The target is a DnaJ-like protein from Nonomuraea, possibly a single domain of it.

Target sequence: MQRPATPVLDLYGVLGVERAASQDDIKKAYRRLARQLHPDINPSKEAEERFKKVTEAYAVLSDPSQRQLYDVTGRPPKPGRS

Starting antibody Fv, numbered sequentially along each chain: VH: QVQLQESGPGLVKPSETLSLTCTVSGGSIISSYNLWGWIRQPPGKGLEWIGSIDYRGNTLYNPSLKSRVTISVDTSKNQFSLKMNSMTAADTAVYYCAREPVTYTVNDGSILFLGFHYWGQGTLVTVSS VL: QSALTQPPSVSGAPGQRVAISCTGSSANIGAGNDVHWYQQLPRTAPKLLIYGNDMRRSGVPDRFSGSQSGTSASLVITGLQPEDEADYFCQSWDNSLGAAVFGTGTKVTVL

The two are predicted to dock like this:
């Protein structure tokens, strides 16, 4: 797998953590962002879009297997894996 | 903006069943990111969580009350309800409905509770012969 | 049920600082469960002030702040105002009980 194309905010950037972040750091970052961006707390369309990205980033990075695959491929796993 | 309003009888006879409804306006009860809760407060006393429900009907109950409490949701009416059996004088309280934003962790299913951000005005329920 | 214990009352003169403790256990605050704080004026519904340990709800003055350490949490009111006279409740989740738990409540009196 080649390194990823330059898109886009990578998943670590979405959570505002370093690539070397521990699982605990990833969880803390998600909880901080959820407190700020939750749709019922922050109803703007911009926050809604960002919250979806934050939730998706967390789903990948909080799972050690999916995180490892992401680190190698540079691509998030598809939704609904197996 | 979301508003909640409790409705139901203010007087209940001992041993009978309390039935309350909370009507949600200004937003949909259908939301993956909220729990809908019932909380009560005896006059001059503290707050007691009774239970919560999501729009799919999944419930969390205070174990101290679980044997006589049923919470239900009616998404077509944008409402959720409380039934509490076997009422006694100790159940005299102001009953509040409330909305609590939550999120779920994908890999372990744990809940991040963000506090009760919206409350109804409360309804006093007196249990008296 | 006293899973979260608060002092029954605290008082201060206008402009002073008061702190309200919320003492929990390893089953609730000590398990990393967030602490939320509510203000209740007489004959009104509780109003959320602080959620997630230290997040101020929109419209809450910055003289209110929250913190958490170990198994305890604290709500601090600086620059105490007459309108701050109210009951204050902390709240968290208790893993052992499987329940949301509220603190015993603190009456703040402004002298």
């Amino acid at each position: 797998m080649q390194r990823p194309a330059t898109p886009v905010l990578d998943l670590y950037g979405v959570l505002g953590v370093e690539r070397a972040a521990s699982q605990d750091d990833i969880k803390k970052a998600y909880r901080r962002l959820a407190r700020q961006l939750h749709p019922d707390i922050n109803p703007s369309k911009e926050a809604e879009e960002r919250f979806k990205k934050v939730t998706e980033a967390y789903a990948v990075l909080s799972d050690p297997s999916q995180r490892q695959l992401y680190d190698v491929t540079g691509r998030p796993p598809k939704p609904g894996r197996s | 903006q979301v508003q909640l309003q409790e409705s139901g009888p203010g007087l209940v006879k001992p041993s009978e069943t309390l039935s309350l409804t909370c009507t949600v306006s200004g937003g949909s009860i259908i939301s993956s990111y909220n729990l809908w809760g019932w909380i009560r407060q005896p006059p001059g006393k503290g707050l007691e969580w009774i239970g919560s429900i999501d729009y799919r009907g999944n419930t969390l109950y205070n174990p101290s009350l679980k044997s006589r409490v049923t919470i239900s949701v009616d998404t077509s009416k944008n409402q959720f309800s409380l039934k509490m059996n076997s009422m006694t004088a100790a159940d005299t309280a102001v009953y509040y409905c409330a909305r609590e934003p939550v999120t779920y962790t994908v890999n372990d299913g744990s809940i991040l509770f963000l506090g009760f951000h919206y409350w109804g005005q409360g309804t006093l329920v007196t249990v008296s012969s | 049920q006293s899973a979260l214990t608060q002092p029954p009352s605290v008082s201060g003169a206008p402009g002073q600082r008061v702190a309200i403790s919320c003492t929990g256990s390893s089953a609730n605050i000590g398990a990393g469960n967030d602490v939320h704080w509510y203000q209740q004026l007489p004959r009104t519904a509780p109003k959320l002030l602080i959620y997630g340990n230290d997040m101020r709800r929109s419209g809450v003055p910055d003289r209110f702040s929250g913190s958490q350490s170990g198994t305890s949490a604290s709500l601090v009111i600086t620059g105490l105002q007459p309108e701050d006279e109210a009951d204050y409740f902390c709240q968290s989740w208790d893993n052992s009980l499987g329940a949301a738990v509220f603190g015993t409540g603190t009456k703040v009196t402004v002298l």

All structures and binding effects described here are computed, and none has been measured.

The first variant, H:Val106Pro, is predicted to strengthen binding (H: and L: mark the antibody's heavy and light chains; residues without a prefix are the target's). The valine, in CDR-H3, makes no lasting contact, whereas the proline rests against helical residues Tyr30, Tyr58 and Ala59. H:Tyr33 also gains contact with Pro39, and L:Met55 with Gln36. Proline's ring suits this largely aromatic surface and may also steady the antibody loop. The variant becomes the reference, the best design so far, on which subsequent replacements are made and judged.

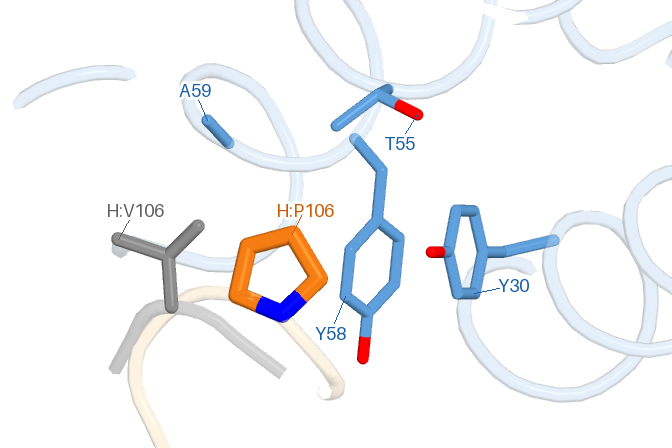
H:Val106Pro near Tyr30, Thr55, Tyr58 and Ala59, with the old side chain in gray, the new one in orange and the target's residues in blue. Only one of the repeated predictions is pictured each time, with dashes for its possible hydrogen bonds; the description keeps to bonds found in a majority of the models.

H:Tyr33Phe, in CDR-H1, leaves predicted binding about the same. Phenylalanine preserves the backbone hydrogen bond and side-chain contact with His38, but not the tyrosine's contacts with Pro39 and Phe51, and L:Met55 loses Gln36. The hydroxyl and these contacts appear dispensable. The reference keeps tyrosine.

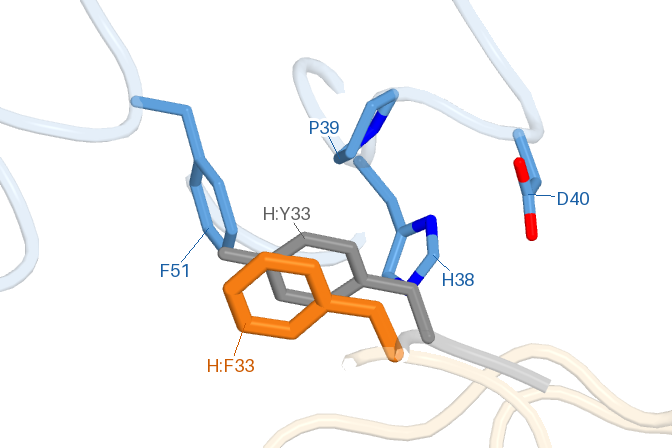
H:Tyr33Phe with His38, Pro39, Asp40 and Phe51.

H:Thr103Glu + H:Leu114Ser ranks far worse and is discarded. In the reference, these CDR-H3 residues lie against Phe51 and against Arg35, His38 and Ile41, respectively; the variant yields no reliable model of the complex. Placing a charge beside Phe51 and removing leucine's nonpolar bulk could each be costly, but their effects cannot be separated.

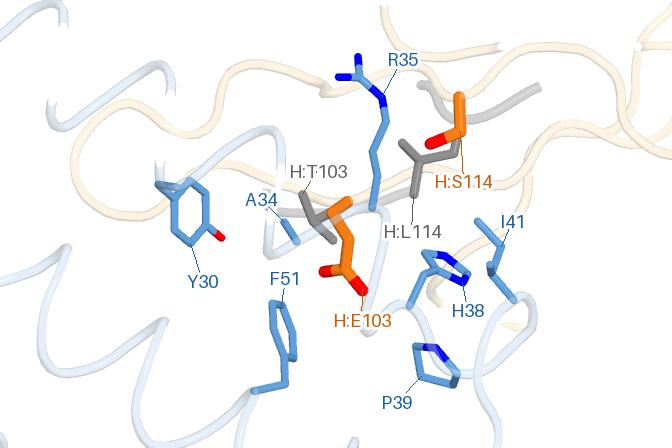
H:Thr103Glu + H:Leu114Ser with Tyr30, Ala34, Arg35, His38, Pro39, Ile41 and Phe51.

L:Asp34Glu + L:Gly52Tyr is predicted to weaken binding greatly. The CDR-L1 aspartate forms salt bridges with Arg31 and Arg35, while the CDR-L2 glycine only grazes Arg35. The variant cannot be placed on the target with confidence. Glutamate retains the charge but extends its reach, and tyrosine adds a large ring, so either might disturb the fit around the arginines. Neither is retained.

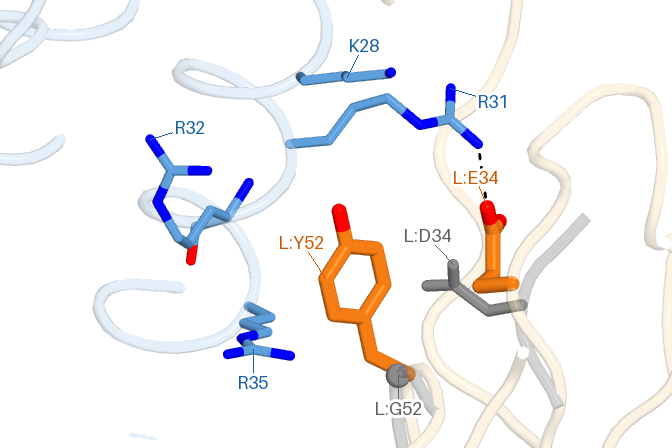
L:Asp34Glu + L:Gly52Tyr with Lys28, Arg31, Arg32 and Arg35.

H:Asn107Leu is predicted to be harmful and is not adopted. This CDR-H3 asparagine hydrogen-bonds to Ser62 and the backbone of Ala59. Leucine can do neither and instead lies against Asp63, a poor partner for a nonpolar group. A hydrogen bond from H:Thr103 to Tyr30 appears, but evidently does not compensate.

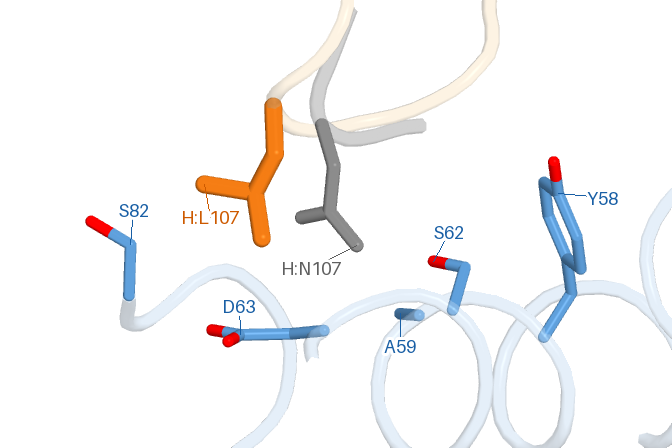
H:Asn107Leu with Tyr58, Ala59, Ser62, Asp63 and Ser82.

With H:Leu112Lys, also in CDR-H3, the design ranks far worse. The leucine lies against Arg31, and with lysine no dependable binding arrangement emerges. Arginine offers a nonpolar stem that suits leucine, but its positive charge probably repels lysine. The reference stands.

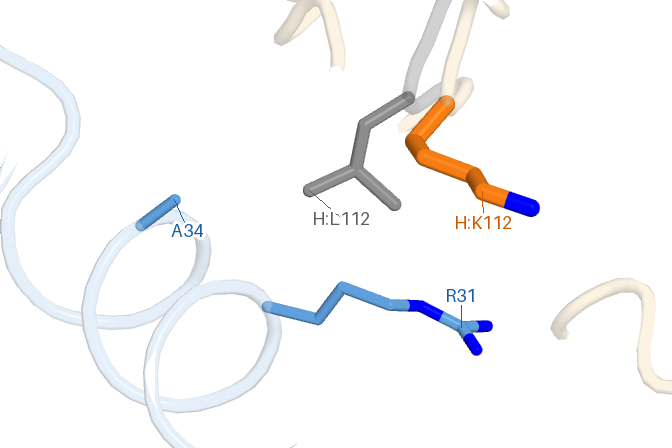
H:Leu112Lys with Arg31 and Ala34.

H:Leu112Gly is predicted to weaken binding. Glycine gives up the Arg31 contact, and the surrounding loop shifts its hold: H:Thr103 trades Phe51 for Ala34, H:Tyr104 gains a backbone hydrogen bond to Tyr30, H:Pro106 loses Ala59, and H:Leu114 loses Ile41. Leucine, which is kept, thus seems to support the loop as well as cover the arginine.

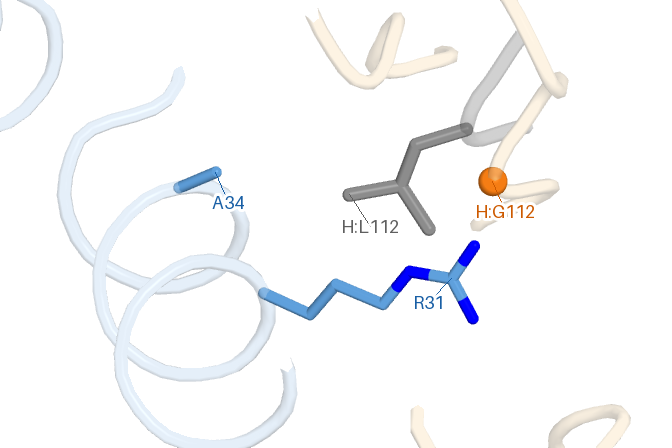
H:Leu112Gly with Arg31 and Ala34.

L:Gly52Thr ranks far worse and is dropped. Although the glycine makes only a glancing contact with Arg35, threonine leaves the complex without a trustworthy model. The contacts do not explain so large an effect. The site may lack room for a side chain or need a backbone shape that favors glycine, either of which would also fit the earlier variant containing tyrosine here.

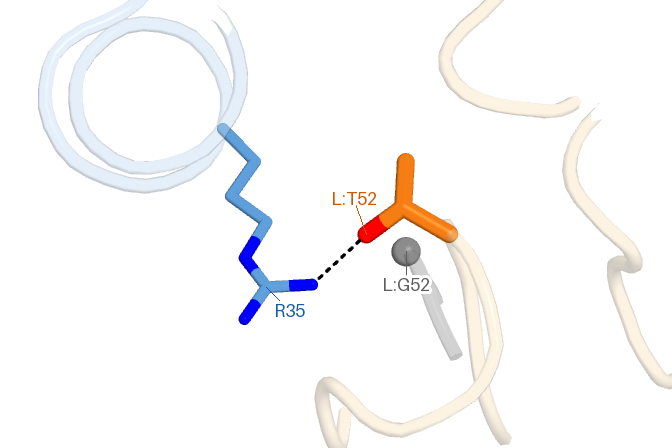
L:Gly52Thr with Arg35.

A lower ranking follows H:Thr105Trp, in CDR-H3. Threonine contacts only Tyr58, while tryptophan also reaches Lys27 and Tyr30. H:Pro106 gains Thr55 and L:Gly52 forms a backbone hydrogen bond to Arg35, but H:Leu114 loses Ile41 and L:Tyr51 loses its hydrogen bond to the Arg35 backbone. The large ring may force a less favorable overall fit despite touching more of the target. Threonine stays in the reference.

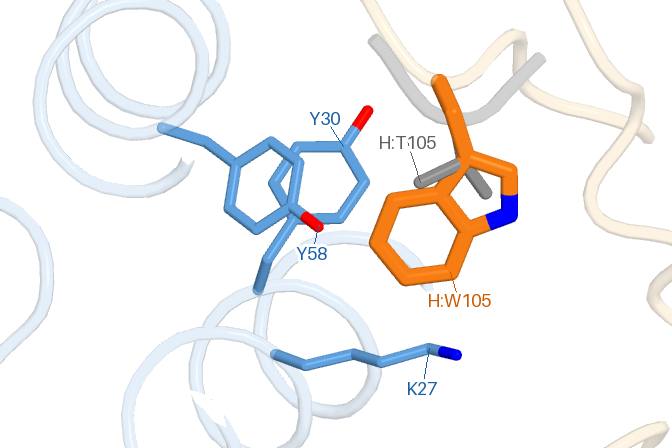
H:Thr105Trp with Lys27, Tyr30 and Tyr58.

H:Leu112Trp + H:Leu114Thr is predicted to be very harmful. The leucines together cover Arg31, Arg35, His38 and Ile41, and without them the binder's position is uncertain. Tryptophan may be too bulky and threonine too short and polar, though neither is tested alone. Both leucines remain.

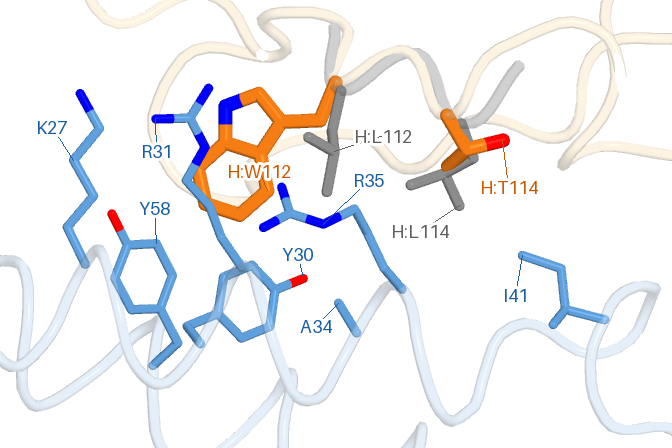
H:Leu112Trp + H:Leu114Thr with Lys27, Tyr30, Arg31, Ala34, Arg35, Ile41 and Tyr58.

L:Met55Gln, in CDR-L2, is predicted to be harmless. Methionine lies against Arg35 and Gln36, which the more polar glutamine merely brushes, suggesting that close contact here contributes little. With no gain, the replacement is not carried forward.

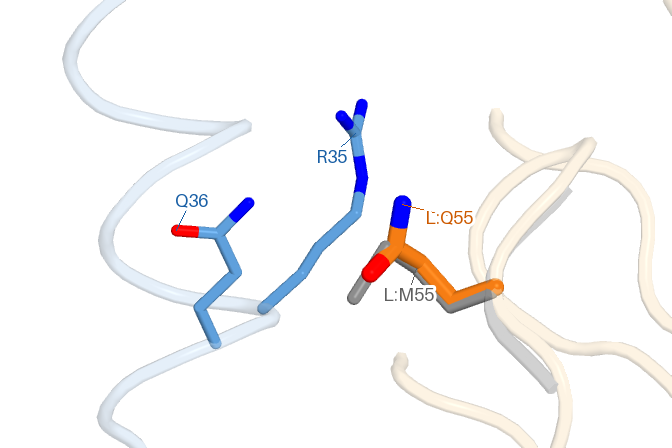
L:Met55Gln with Arg35 and Gln36.

The framework replacement L:Tyr51Met ranks level with the reference. Methionine keeps the contact with Ile41 but loses the tyrosine's contact with Arg35 and hydrogen bond to its backbone; H:Leu114 also parts from Ile41. These interactions therefore seem to matter little, and the reference is unchanged.

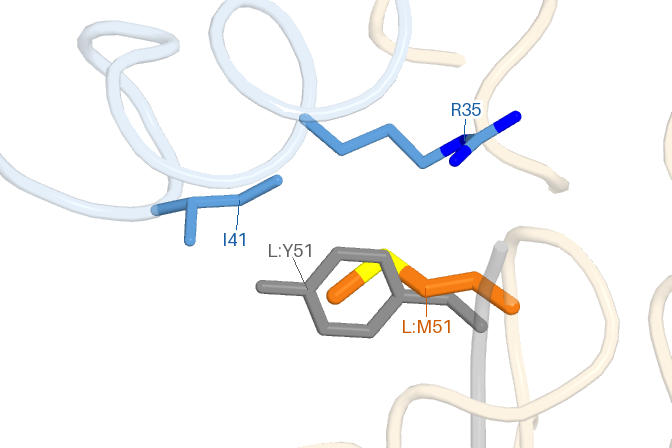
L:Tyr51Met with Arg35 and Ile41.

H:Pro101Leu + H:Thr103Val, both in CDR-H3, is predicted to strengthen binding greatly. H:Leu101 meets the same target loop residues as proline: His38, Asp40 and Ile41. H:Val103 keeps Phe51 and adds Tyr30 and Ala34. The gain comes despite the loss of H:Leu114 from Ile41, L:Met55 from Gln36, and the L:Tyr51 hydrogen bond to Arg35. Exchanging threonine's hydroxyl for a methyl plausibly suits the nonpolar patch around Phe51, and leucine may fit the target loop more closely, but neither can be credited alone. The pair enters the reference.

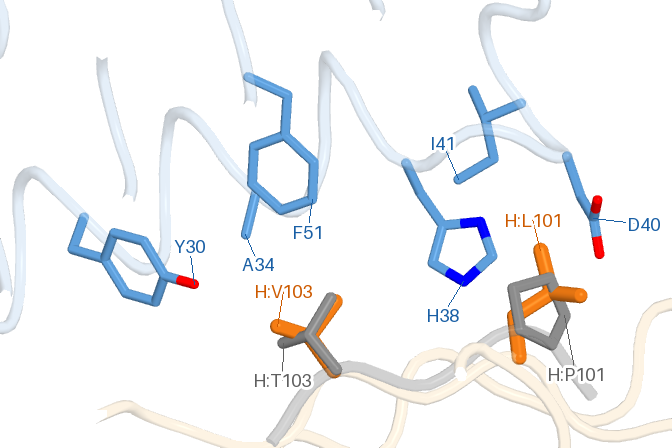
H:Pro101Leu + H:Thr103Val with Tyr30, Ala34, His38, Asp40, Ile41 and Phe51.

H:Thr105Ile ranks better and becomes the new reference. Isoleucine retains the Tyr58 contact and adds Tyr30, with no other contacts changing. It branches next to the backbone as threonine does, and probably supplies nonpolar surface for the tyrosine rings without the bulk of tryptophan.

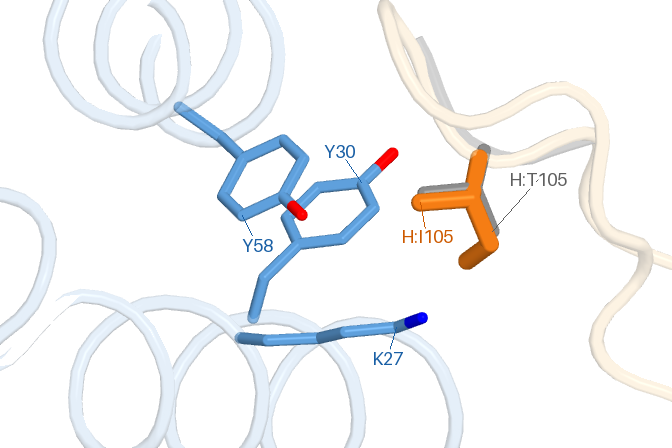
H:Thr105Ile with Lys27, Tyr30 and Tyr58.

H:Tyr104Arg makes no appreciable difference to predicted binding and is not kept. This CDR-H3 tyrosine has no persistent target contact, and arginine only skims Tyr30. The side chain probably points largely away from the interface, which would explain why a charge is tolerated.

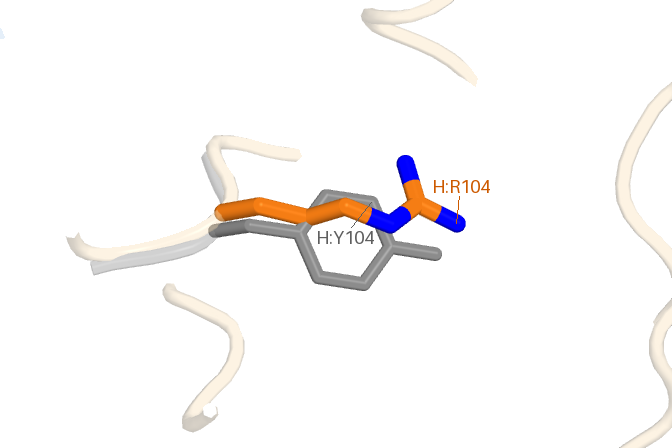
H:Tyr104Arg, with no target residue close enough to be drawn.

H:Leu101Ile is predicted to weaken binding, so leucine is retained. Isoleucine still contacts His38, Asp40 and Ile41, but H:Tyr33 loses its backbone hydrogen bond to His38 and H:Val103 loses Ala34. Because the two side chains are isomers, shape is the likely cause: branching nearer the backbone may displace neighboring residues.

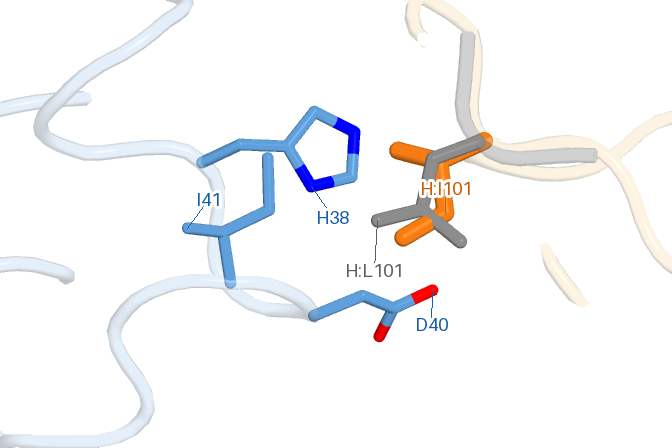
H:Leu101Ile with His38, Asp40 and Ile41.

The best design overall carries H:Pro101Leu + H:Thr103Val + H:Thr105Ile + H:Val106Pro, all in CDR-H3. It ranks far better than the starting antibody, and its interface is predicted with confidence.

Final sequence: VH: QVQLQESGPGLVKPSETLSLTCTVSGGSIISSYNLWGWIRQPPGKGLEWIGSIDYRGNTLYNPSLKSRVTISVDTSKNQFSLKMNSMTAADTAVYYCARELVVYIPNDGSILFLGFHYWGQGTLVTVSS VL: QSALTQPPSVSGAPGQRVAISCTGSSANIGAGNDVHWYQQLPRTAPKLLIYGNDMRRSGVPDRFSGSQSGTSASLVITGLQPEDEADYFCQSWDNSLGAAVFGTGTKVTVL

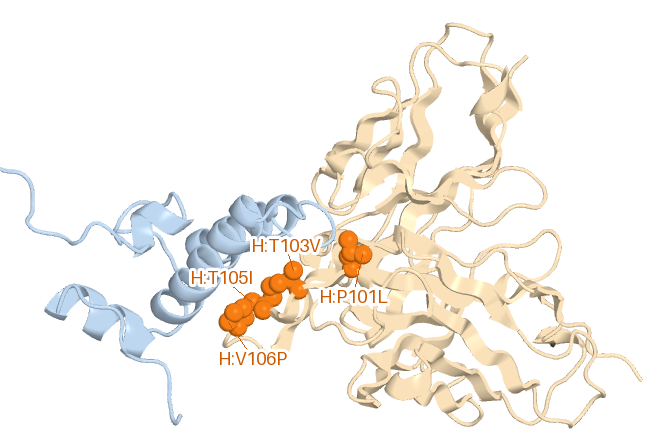
The whole final complex, with the target in pale blue, the binder in pale orange and the side chains that differ from the start as orange spheres.

For this target, the predictions favor compact nonpolar side chains on the helical surface formed by Tyr30, Ala34, Phe51, Tyr58 and Ala59, supplied by H:Val103, H:Ile105 and H:Pro106. They favor leucine over isoleucine at H:101, against the loop from His38 to Ile41, and keeping H:Leu112 against Arg31 and H:Leu114 against Arg35 and His38, although H:114 is only ever replaced in pairs. They also favor a hydrogen-bonding side chain at H:107, for Ser62 and the Ala59 backbone, and glycine at L:52.

Further polar contacts complete the modelled interface, though their individual value is untested: L:Asp34 pairs with Arg31 and Arg35, H:Arg99 and H:Asn34 engage Asp40, H:Asp108 pairs with Lys27, and the backbones of H:Tyr33 and H:Val102 hydrogen-bond to His38. The side chains at H:33, H:104, L:51 and L:55 tolerate the replacements tried. The predictions argue against a positive charge or a missing side chain at H:112, added bulk at L:52, leucine at H:107 and a ring as large as tryptophan's at H:105.